The starting design is a 63-residue minibinder that lays its first helix across a PadR family transcriptional regulator from Micrococcales. The structures and binding changes described here come from computational predictions, not measurements.

Target: MVLGFLPLALRGIGSLRVHIDKDLVAASATPLVLGILADGDLHGYAILKRVGELSQGRMQWTDGMLYPLLHRLERNGWVCAEWGVSDAGRKRKHYALTASGREALVQRQAQWDVVADALRQVWNTLQAPGTAGAWA

Starting binder: SLDEIIAEYEEDLDEVMSLLELKEDRDEDHGETEASRAEKAGLRSEIRALERILEALRARRAQ

Computed backbone of the complex, before any changes:
Amino acid sequence: MVLGFLPLALRGIGSLRVHIDKDLVAASATPLVLGILADGDLHGYAILKRVGELSQGRMQWTDGMLYPLLHRLERNGWVCAEWGVSDAGRKRKHYALTASGREALVQRQAQWDVVADALRQVWNTLQAPGTAGAWA
Amino acid sequence: SLDEIIAEYEEDLDEVMSLLELKEDRDEDHGETEASRAEKAGLRSEIRALERILEALRARRAQ
């Protein structure tokens, strides 16, 4: 199936803009940040931008959400951080995934796979054969 | 204890510095506003106050 072949009707179905509730944002925050840092070291603002990019703007984290999480990840030993100086000469804290953090990421990926599969099975049952998915 | 109090202030300082850094980066990307300028000025003032408190506490500990 070629991506350019998708009909316009499917684009219309996908036009529903879903903003993610706070509880679901909180539940997914750890695996998101660990996964983002697995791809490379980043400073805090870059992490926020990456979350927005990955969710196509449907998840917008506040300043007040990020730093309590980063502090908790540091306390768990999953992330380490160092103050440095940016190219512009400002102090900038950089975050990196630790070996323990990589192990935690693998565990969280496996757990989320189980949750996602279970939810998908339940939702498929609600949409009995012969009906297109009503859930976006 | 004095060590516990110092550690609490050190954590507060790190948090305020982290928030200032994030707002500076956001302003660089999206442009500074009067509100964001005022917020950063307040954070810088808070940082200076915390640094003075820590300096005094560390000096007392060294006695």
């Amino acid at each position: 199936m070629v991506l350019g072949f998708l009909p316009l009707a499917l684009r219309g179905i996908g036009s529903l803009r879903v903003h993610i509730d706070k509880d679901l944002v909180a539940a997914s925050a750890t695996p998101l940040v660990l996964g983002i840092l697995a791809d490379g070291d980043l400073h805090g603002y870059a992490i926020l931008k990456r979350v927005g990019e990955l969710s196509q703007g449907r998840m917008q984290w506040t300043d007040g959400m990020l730093y309590p999480l980063l502090h908790r990840l540091e306390r768990n030993g999953w992330v380490c951080a160092e103050w440095g100086v940016s190219d512009a000469g400002r102090k900038r804290k950089h975050y990196a995934l630790t070996a323990s953090g990589r192990e935690a990421l693998v565990q969280r990926q496996a757990q989320w796979d189980v949750v996602a599969d279970a939810l998908r099975q339940v939702w498929n049952t609600l949409q009995a054969p012969g009906t297109a998915g009503a859930w976006a | 204890s004095l060590d516990e109090i110092i550690a609490e202030y050190e954590e507060d300082l790190d948090e305020v510095m982290s928030l200032l850094e994030l707002k500076e980066d956001r302003d660089e990307d999206h442009g500074e506003t009067e509100a964001s300028r005022a917020e950063k000025a307040g954070l810088r003032s808070e940082i200076r106050a915390l640094e003075r408190i820590l300096e005094a506490l560390r000096a007392r500990r060294a006695q």

The binder's Asp14 and Met17 meet the target's strand residue Trp83, while its Leu22 rests against a helical patch formed by Leu48, Asp63 and Tyr67. Acidic binder residues further along face the target's Arg90, Arg92 and Lys49. Below, residues numbered 30 or lower belong to the binder's first helix, and higher numbers belong to the target. The parent is the best design so far.

## Trial 1: E21M/H30V

Glu21 hydrogen-bonds to Tyr67 and leans on Arg92, and His30 hydrogen-bonds to Tyr45. The model estimates that E21M/H30V leaves binding essentially unchanged. Met21 settles against Trp83 and Lys91, Val30 only grazes Tyr45, and Asp14 and Met17 lose their Trp83 contacts. The new packing may offset those losses.

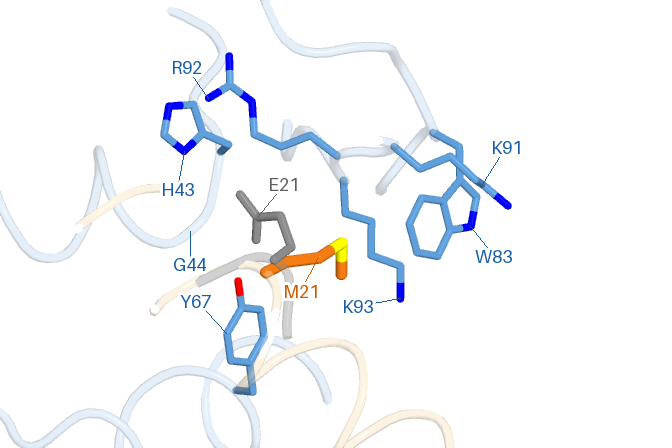
E21M near target Tyr67, Trp83 and Lys91, with the old side chain gray, the new one orange and target residues blue. Throughout, dashed lines are the polar contacts of just the one model drawn; the discussion ignores those that don't recur across predictions.

## Trial 2: D14Q/R26N

Asp14 hydrogen-bonds to Trp83 and pairs with Lys93, while Arg26 lies on Tyr45 and pairs with Asp63. Compared with the parent, D14Q/R26N is predicted to bind more weakly. No reliable pose emerges. Neutral amides cannot form either salt bridge, which may explain the drop.

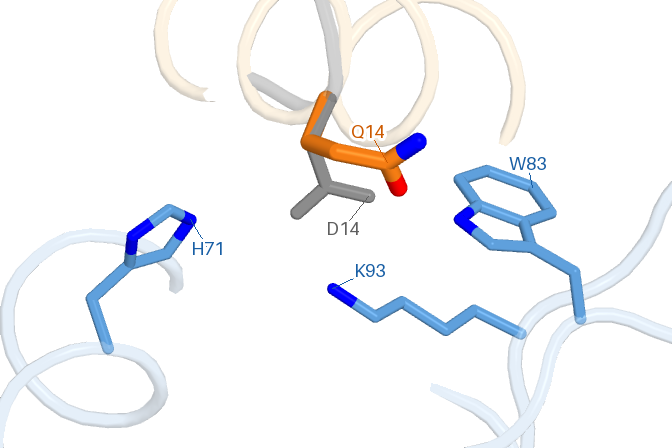
D14Q laid onto the parent's pose, beside target His71, Trp83 and Lys93.

## Trial 3: L22M/E24R

Leu22 touches Leu48, Asp63 and Tyr67, and Glu24 forms a salt bridge with Arg90. With L22M/E24R introduced, predicted affinity holds steady. Met22 trades Leu48 for Gly44 and seems an adequate hydrophobic substitute. Arg24 still lies against Arg90 despite their like charges, suggesting that this salt bridge is dispensable here.

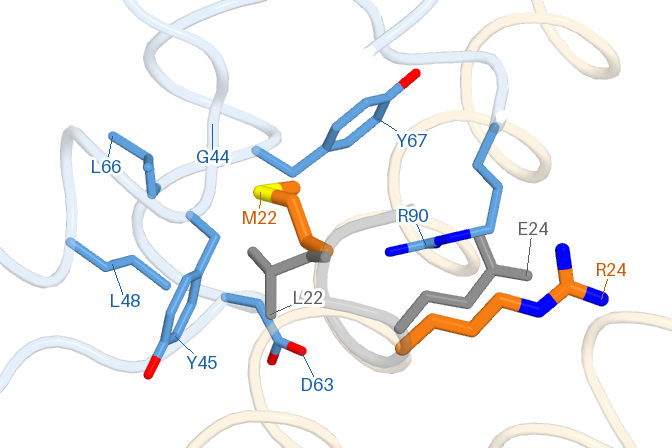
L22M/E24R with target Gly44, Leu48, Asp63, Tyr67 and Arg90.

## Trial 4: D14G/D29M

Asp14 engages Trp83 and Lys93, while Asp29 hydrogen-bonds to Tyr45 and pairs with Lys49. For D14G/D29M, the computed call is weaker binding than the parent. The model cannot place the binder with confidence. Removing carboxylates at both ends of the interface is a plausible cause, and glycine may also loosen the helix.

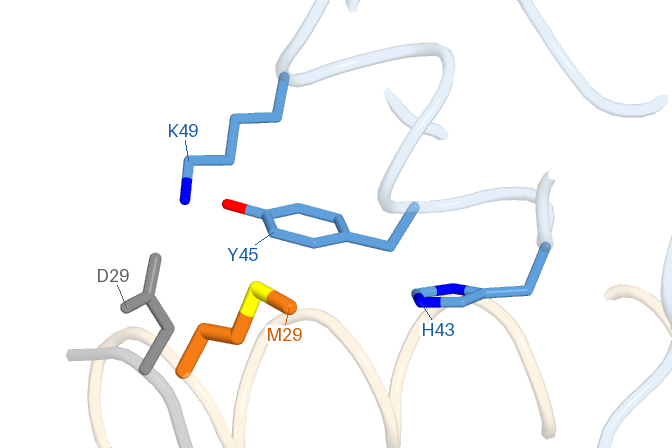
D29M near target His43, Tyr45 and Lys49.

## Trial 5: D14M/E24I/R26N/H30N

Asp14, Glu24 and Arg26 pair with Lys93, Arg90 and Asp63 respectively, and His30 hydrogen-bonds to Tyr45. Against the target, the D14M/E24I/R26N/H30N form is expected to perform worse than the parent. Its pose is uncertain. Every variant lacking Asp14 has now fallen behind, hinting that this carboxylate matters, though it has never been changed alone.

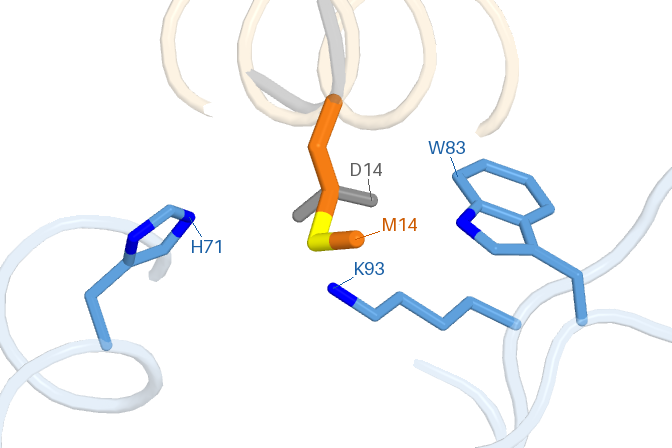
D14M superposed on the parent's pose, with target His71, Trp83 and Lys93.

## Trial 6: L19Y/R26K

Leu19 rests on Asp63, and Arg26 reaches both Asp63 and Tyr45. The L19Y/R26K variant is predicted to bind about as well as the parent. Tyr19 touches Asp63 and Gly64, while Lys26 stays on Tyr45 but drops the salt bridge. Either that bridge contributes little or the larger ring compensates.

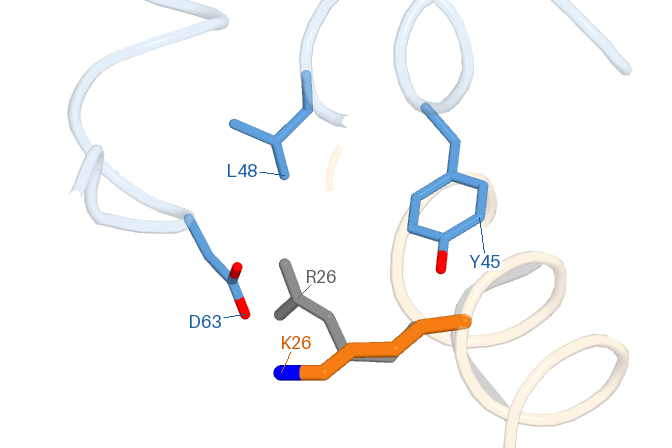
R26K beside target Tyr45, Leu48 and Asp63.

## Trial 7: E21M/D25N

Glu21 contacts Tyr67 and Arg92. Asp25 hydrogen-bonds to His43, lies on Tyr45 and pairs with Arg90 and Arg92. The model estimates that E21M/D25N diminishes binding, and it finds no dependable pose. Since Met21 was tolerated in trial 1, suspicion falls on Asn25, which keeps aspartate's bulk without its charge. Losing both acids together could also be responsible.

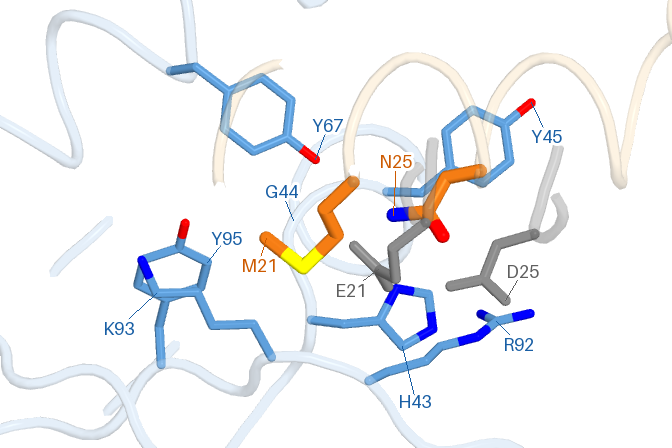
E21M/D25N among target His43, Tyr45, Tyr67 and Arg92.

## Trial 8: E21D/L22F

Glu21 bonds to Tyr67 and touches Arg92, next to Leu22 on Leu48, Asp63 and Tyr67. Set against the parent, E21D/L22F has stronger predicted binding and becomes the new parent.

The shorter Asp21 sits against Trp83 and Arg92, pairs with Arg90 and hydrogen-bonds to the Lys93 backbone. Phe22 spreads over Gly44, Tyr45, Leu48, Asp63 and Leu66. Elsewhere, Glu11 pairs with Arg75 and Ser18 bonds to Lys93, while Leu19 leaves Asp63 and Glu24 loses its salt bridge. A better-placed acid and a broader hydrophobic face could both contribute.

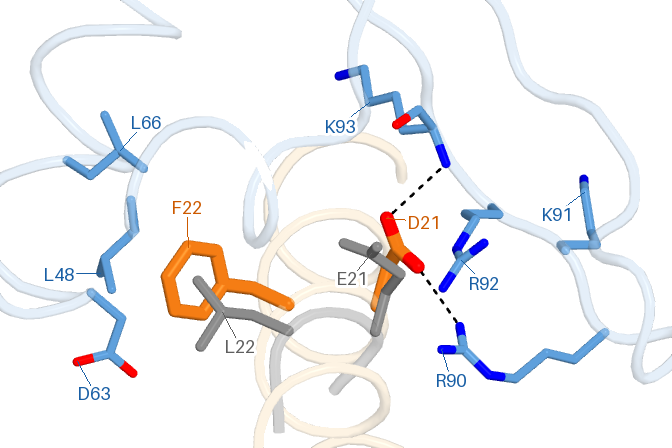
E21D/L22F with target Leu48, Asp63, Leu66, Arg90, Arg92 and Lys93.

## Trial 9: E15R/D25G

Glu15 lies against Tyr67, with a backbone hydrogen bond to it. Asp25 contacts His43, Tyr45, Arg90 and Arg92. With E15R/D25G introduced, predicted affinity rises sharply, and both edits carry forward.

Arg15 stays on Tyr67, Glu11 gains a hydrogen bond to His71, and Gly25 only brushes Tyr45 and Arg90. These contacts do not readily explain so large a gain. Removing the side chain at 25 may relieve crowding, which would fit the poor showing of Asn25, but Arg15 could be responsible too.

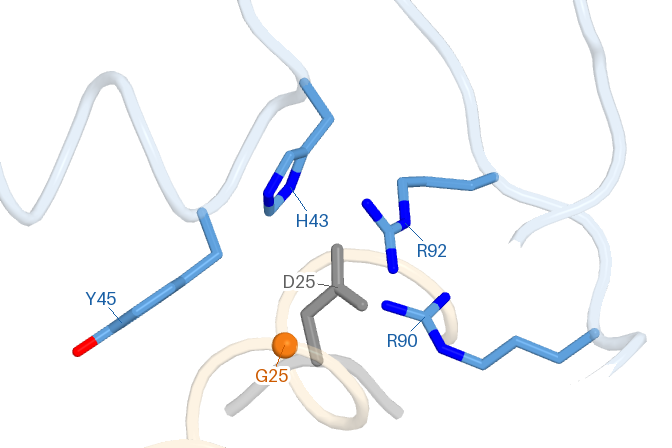
D25G near target His43, Tyr45, Arg90 and Arg92.

## Trial 10: S18A/R26L/E28D/H30R

Ser18 touches Tyr67 and hydrogen-bonds to Lys93, Glu28 pairs with Arg90, and Arg26 and His30 contact Tyr45. The computed verdict on S18A/R26L/E28D/H30R is weaker binding than the parent. Ala18 rests on Tyr67 and Trp83, Leu26 remains on Tyr45, and Asp28 reaches both Arg90 and Arg92. However, the hydrogen bonds from positions 18 and 30 disappear, as does Asp21's bridge to Arg90. Together these losses may outweigh the gains.

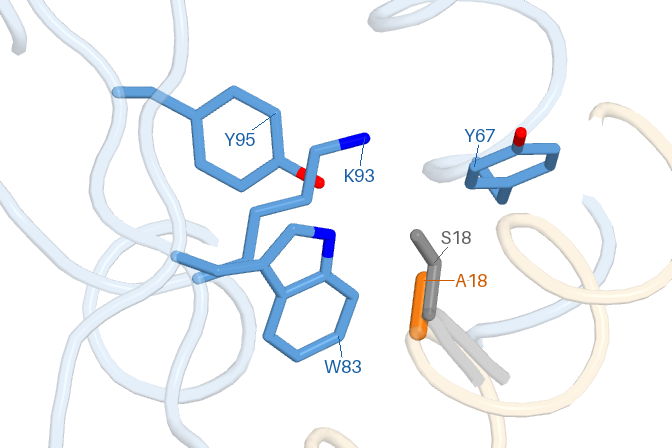
S18A beside target Tyr67, Trp83 and Lys93.

## Trial 11: F22Y/E24R

In the current parent, Phe22 covers Gly44, Asp63, Leu66 and Tyr67, and Glu24 leans on Arg90. The F22Y/E24R form is modelled to perform far worse against the target. Tyr22 shifts to Tyr45, Leu48 and Asp63. Arg24 brings positive charge near Arg90, and Asp21 and Glu28 switch from Arg90 to Arg92. Arg24 was tolerated in trial 3, so the added hydroxyl may suit this patch poorly, although repulsion could matter more in this parent.

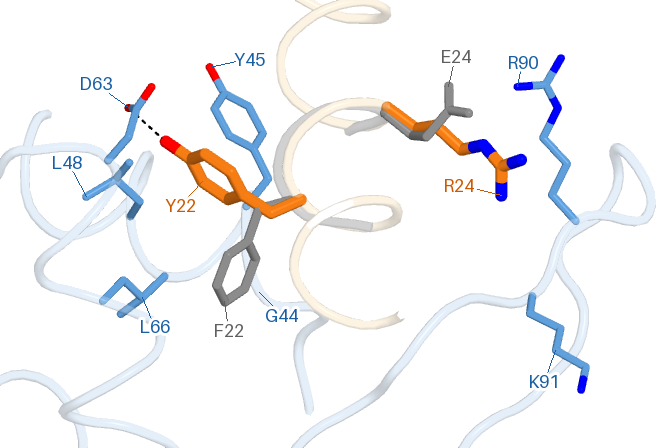
F22Y/E24R with target Tyr45, Leu48, Asp63, Leu66 and Arg90.

## Trial 12: F22T/G25F/R26Y/E28Y

Phe22 occupies the helical patch, Gly25 skims Tyr45 and Arg90, Arg26 rests on Tyr45, and Glu28 pairs with Arg90. F22T/G25F/R26Y/E28Y is expected to leave the binder much less able to bind. No convincing pose is found. Threonine probably underfills the patch, phenylalanine may crowd position 25, and tyrosine cannot replace Glu28's charge.

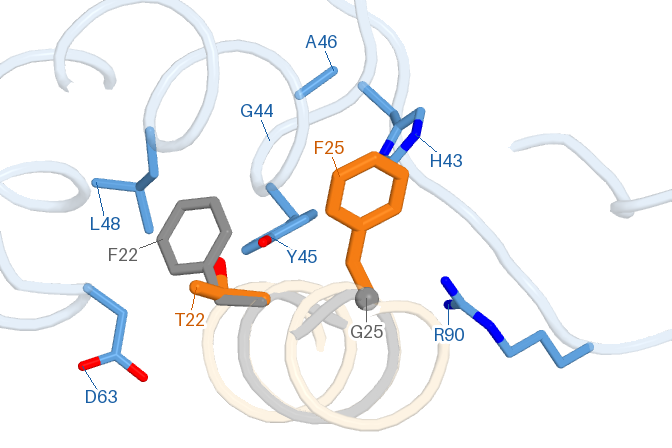
F22T/G25F laid onto the parent's pose, near target Gly44, Tyr45, Leu48 and Arg90.

## Trial 13: M17R/E28G

Met17 lies against Trp83 and Lys91, and Glu28 pairs with Arg90. The model estimates that M17R/E28G greatly reduces binding. Arg17 keeps the Trp83 contact but puts like charge beside Lys91, and Gly28 makes no lasting contact. Both edits make the binder more positive opposite a basic surface, a likely reason for the loss.

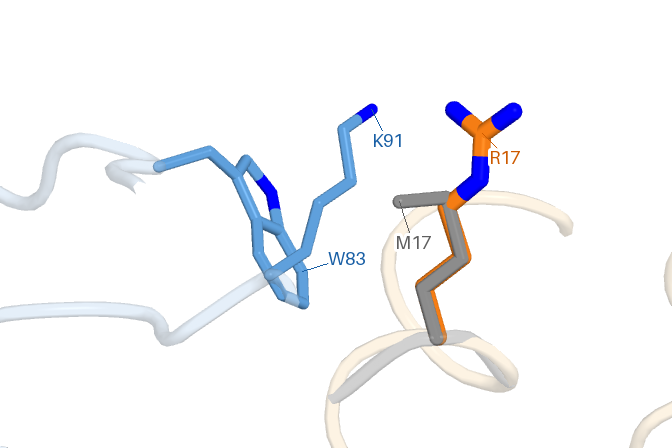
M17R beside target Trp83 and Lys91.

## Trial 14: D21W/R26Y

Asp21 engages Trp83, Arg90, Arg92 and the Lys93 backbone, while Arg26 touches Tyr45. Relative to the parent, D21W/R26Y is predicted to be far weaker, with no trustworthy pose. Tryptophan loses the charge and may be too large for a site that accepted flexible methionine in trial 1. Tyr26 could share the blame.

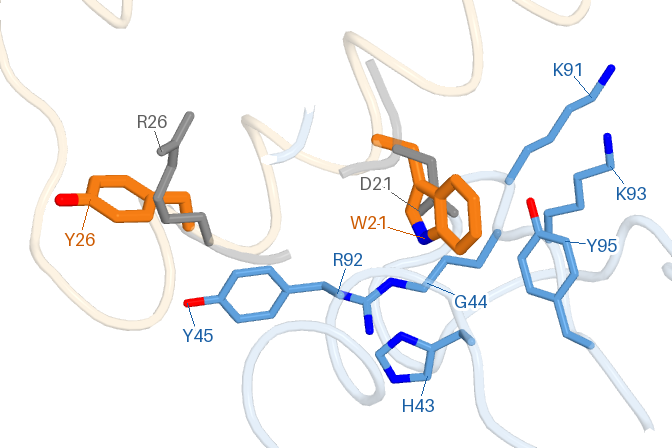
D21W/R26Y among target Tyr45, Lys91, Arg92 and Lys93.

## Trial 15: F22L/G25H

Phe22 spans Gly44, Asp63, Leu66 and Tyr67, and Gly25 hardly meets the target. With F22L/G25H introduced, predicted affinity falls steeply. Leu22 retains only Gly44 and Asp63. His25 presses on Tyr45 and hydrogen-bonds to Arg92, while Asp21 loses its bridge to Arg90. The new histidine contacts apparently cannot make up for thinner packing at 22, and its bulk may itself be a cost.

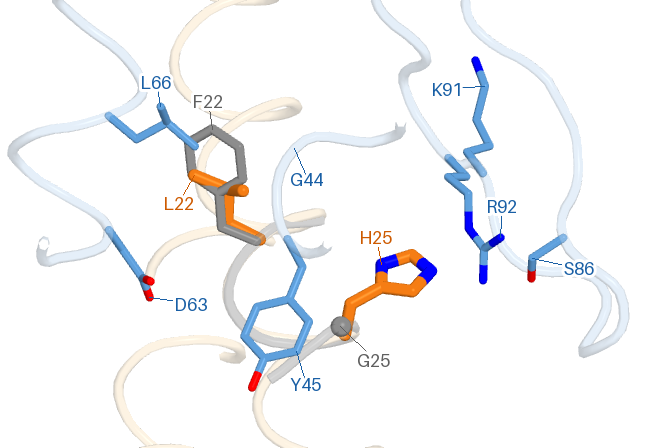
F22L/G25H with target Gly44, Tyr45, Asp63, Leu66 and Arg92.

## Trial 16: R15I/F22D/K23Y/R26A

Arg15 rests on Tyr67, Phe22 fills the helical patch, Lys23 pairs with Asp63, and Arg26 touches Tyr45. For R15I/F22D/K23Y/R26A, the computed call is much weaker binding. The placement is unreliable. Asp22 would put negative charge on a largely hydrophobic surface beside Asp63, just as Tyr23 removes that residue's positive partner, so these edits are the likeliest causes.

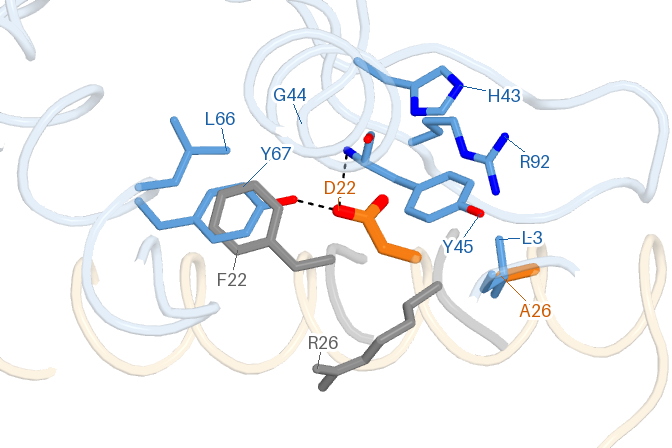
F22D/R26A near target Gly44, Tyr45, Leu66 and Tyr67.

## Trial 17: K23R/E24D/R26E/H30K

Lys23 pairs with Asp63, Glu24 leans on Arg90, Arg26 rests on Tyr45, and His30 hydrogen-bonds to Tyr45. Against the target, the K23R/E24D/R26E/H30K form is predicted to outperform the parent, and it is kept.

Arg23 preserves the Asp63 bridge, Asp24 forms one with Arg90, Glu26 stays on Tyr45, and Lys30 scarcely reaches it. Asp21 moves its bridge from Arg90 to Arg92, Glu28 also pairs with Arg92, and Asp29 settles against Lys49. Glu11 and Ser18 lose their hydrogen bonds to His71 and Lys93. Better charge matching with the basic surface is a reasonable explanation, though no edit is isolated.

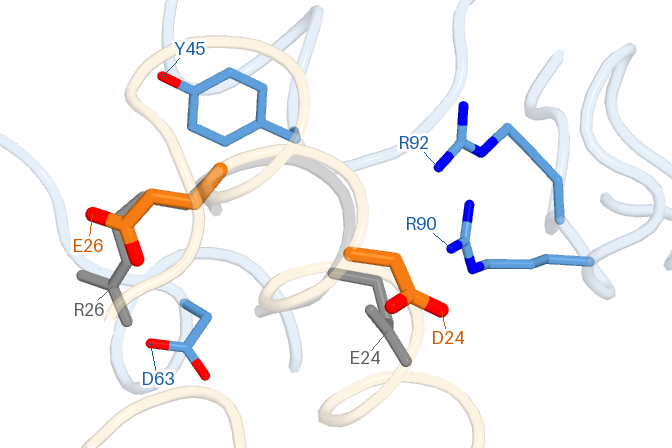
E24D/R26E with target Tyr45, Asp63, Arg90 and Arg92.

## The resulting design

The best design overall carries E15R/E21D/L22F/K23R/E24D/D25G/R26E/H30K. It has a confidently modelled interface and is predicted to bind far better than the starting design.

Final binder: SLDEIIAEYEEDLDRVMSLLDFRDGEDEDKGETEASRAEKAGLRSEIRALERILEALRARRAQ

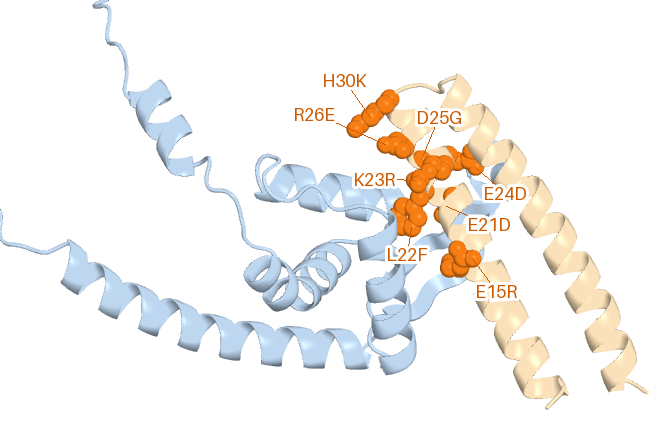
The final complex, with the target pale blue, the binder pale orange and side chains that differ from the start as orange spheres.

## What this target wants

Every trial combines edits, so these preferences are inferences. The predictions favor phenylalanine at binder position 22, covering the target's Gly44, Tyr45, Leu48, Asp63 and Leu66, with a basic residue at 23 to pair with Asp63. Met17 suits Trp83 and Lys91, while Arg15 and Ser18 rest on Tyr67.

Around this packing, the predictions favor acids: Asp14 for Lys93, Asp21, Asp24 and Glu28 for Arg90 and Arg92, and Asp29 for Tyr45 and Lys49. Position 25 fares best as glycine. Position 26 can keep its Tyr45 contact with either charge, and the hydrogen bond from 30 appears dispensable.

The predictions argue against small or polar replacements for Phe22, including tyrosine, and against bulky rings at 21 or 25. They also disfavor positive charge beside the target's Lys91 and the removal of acids at 14, 28 or 29.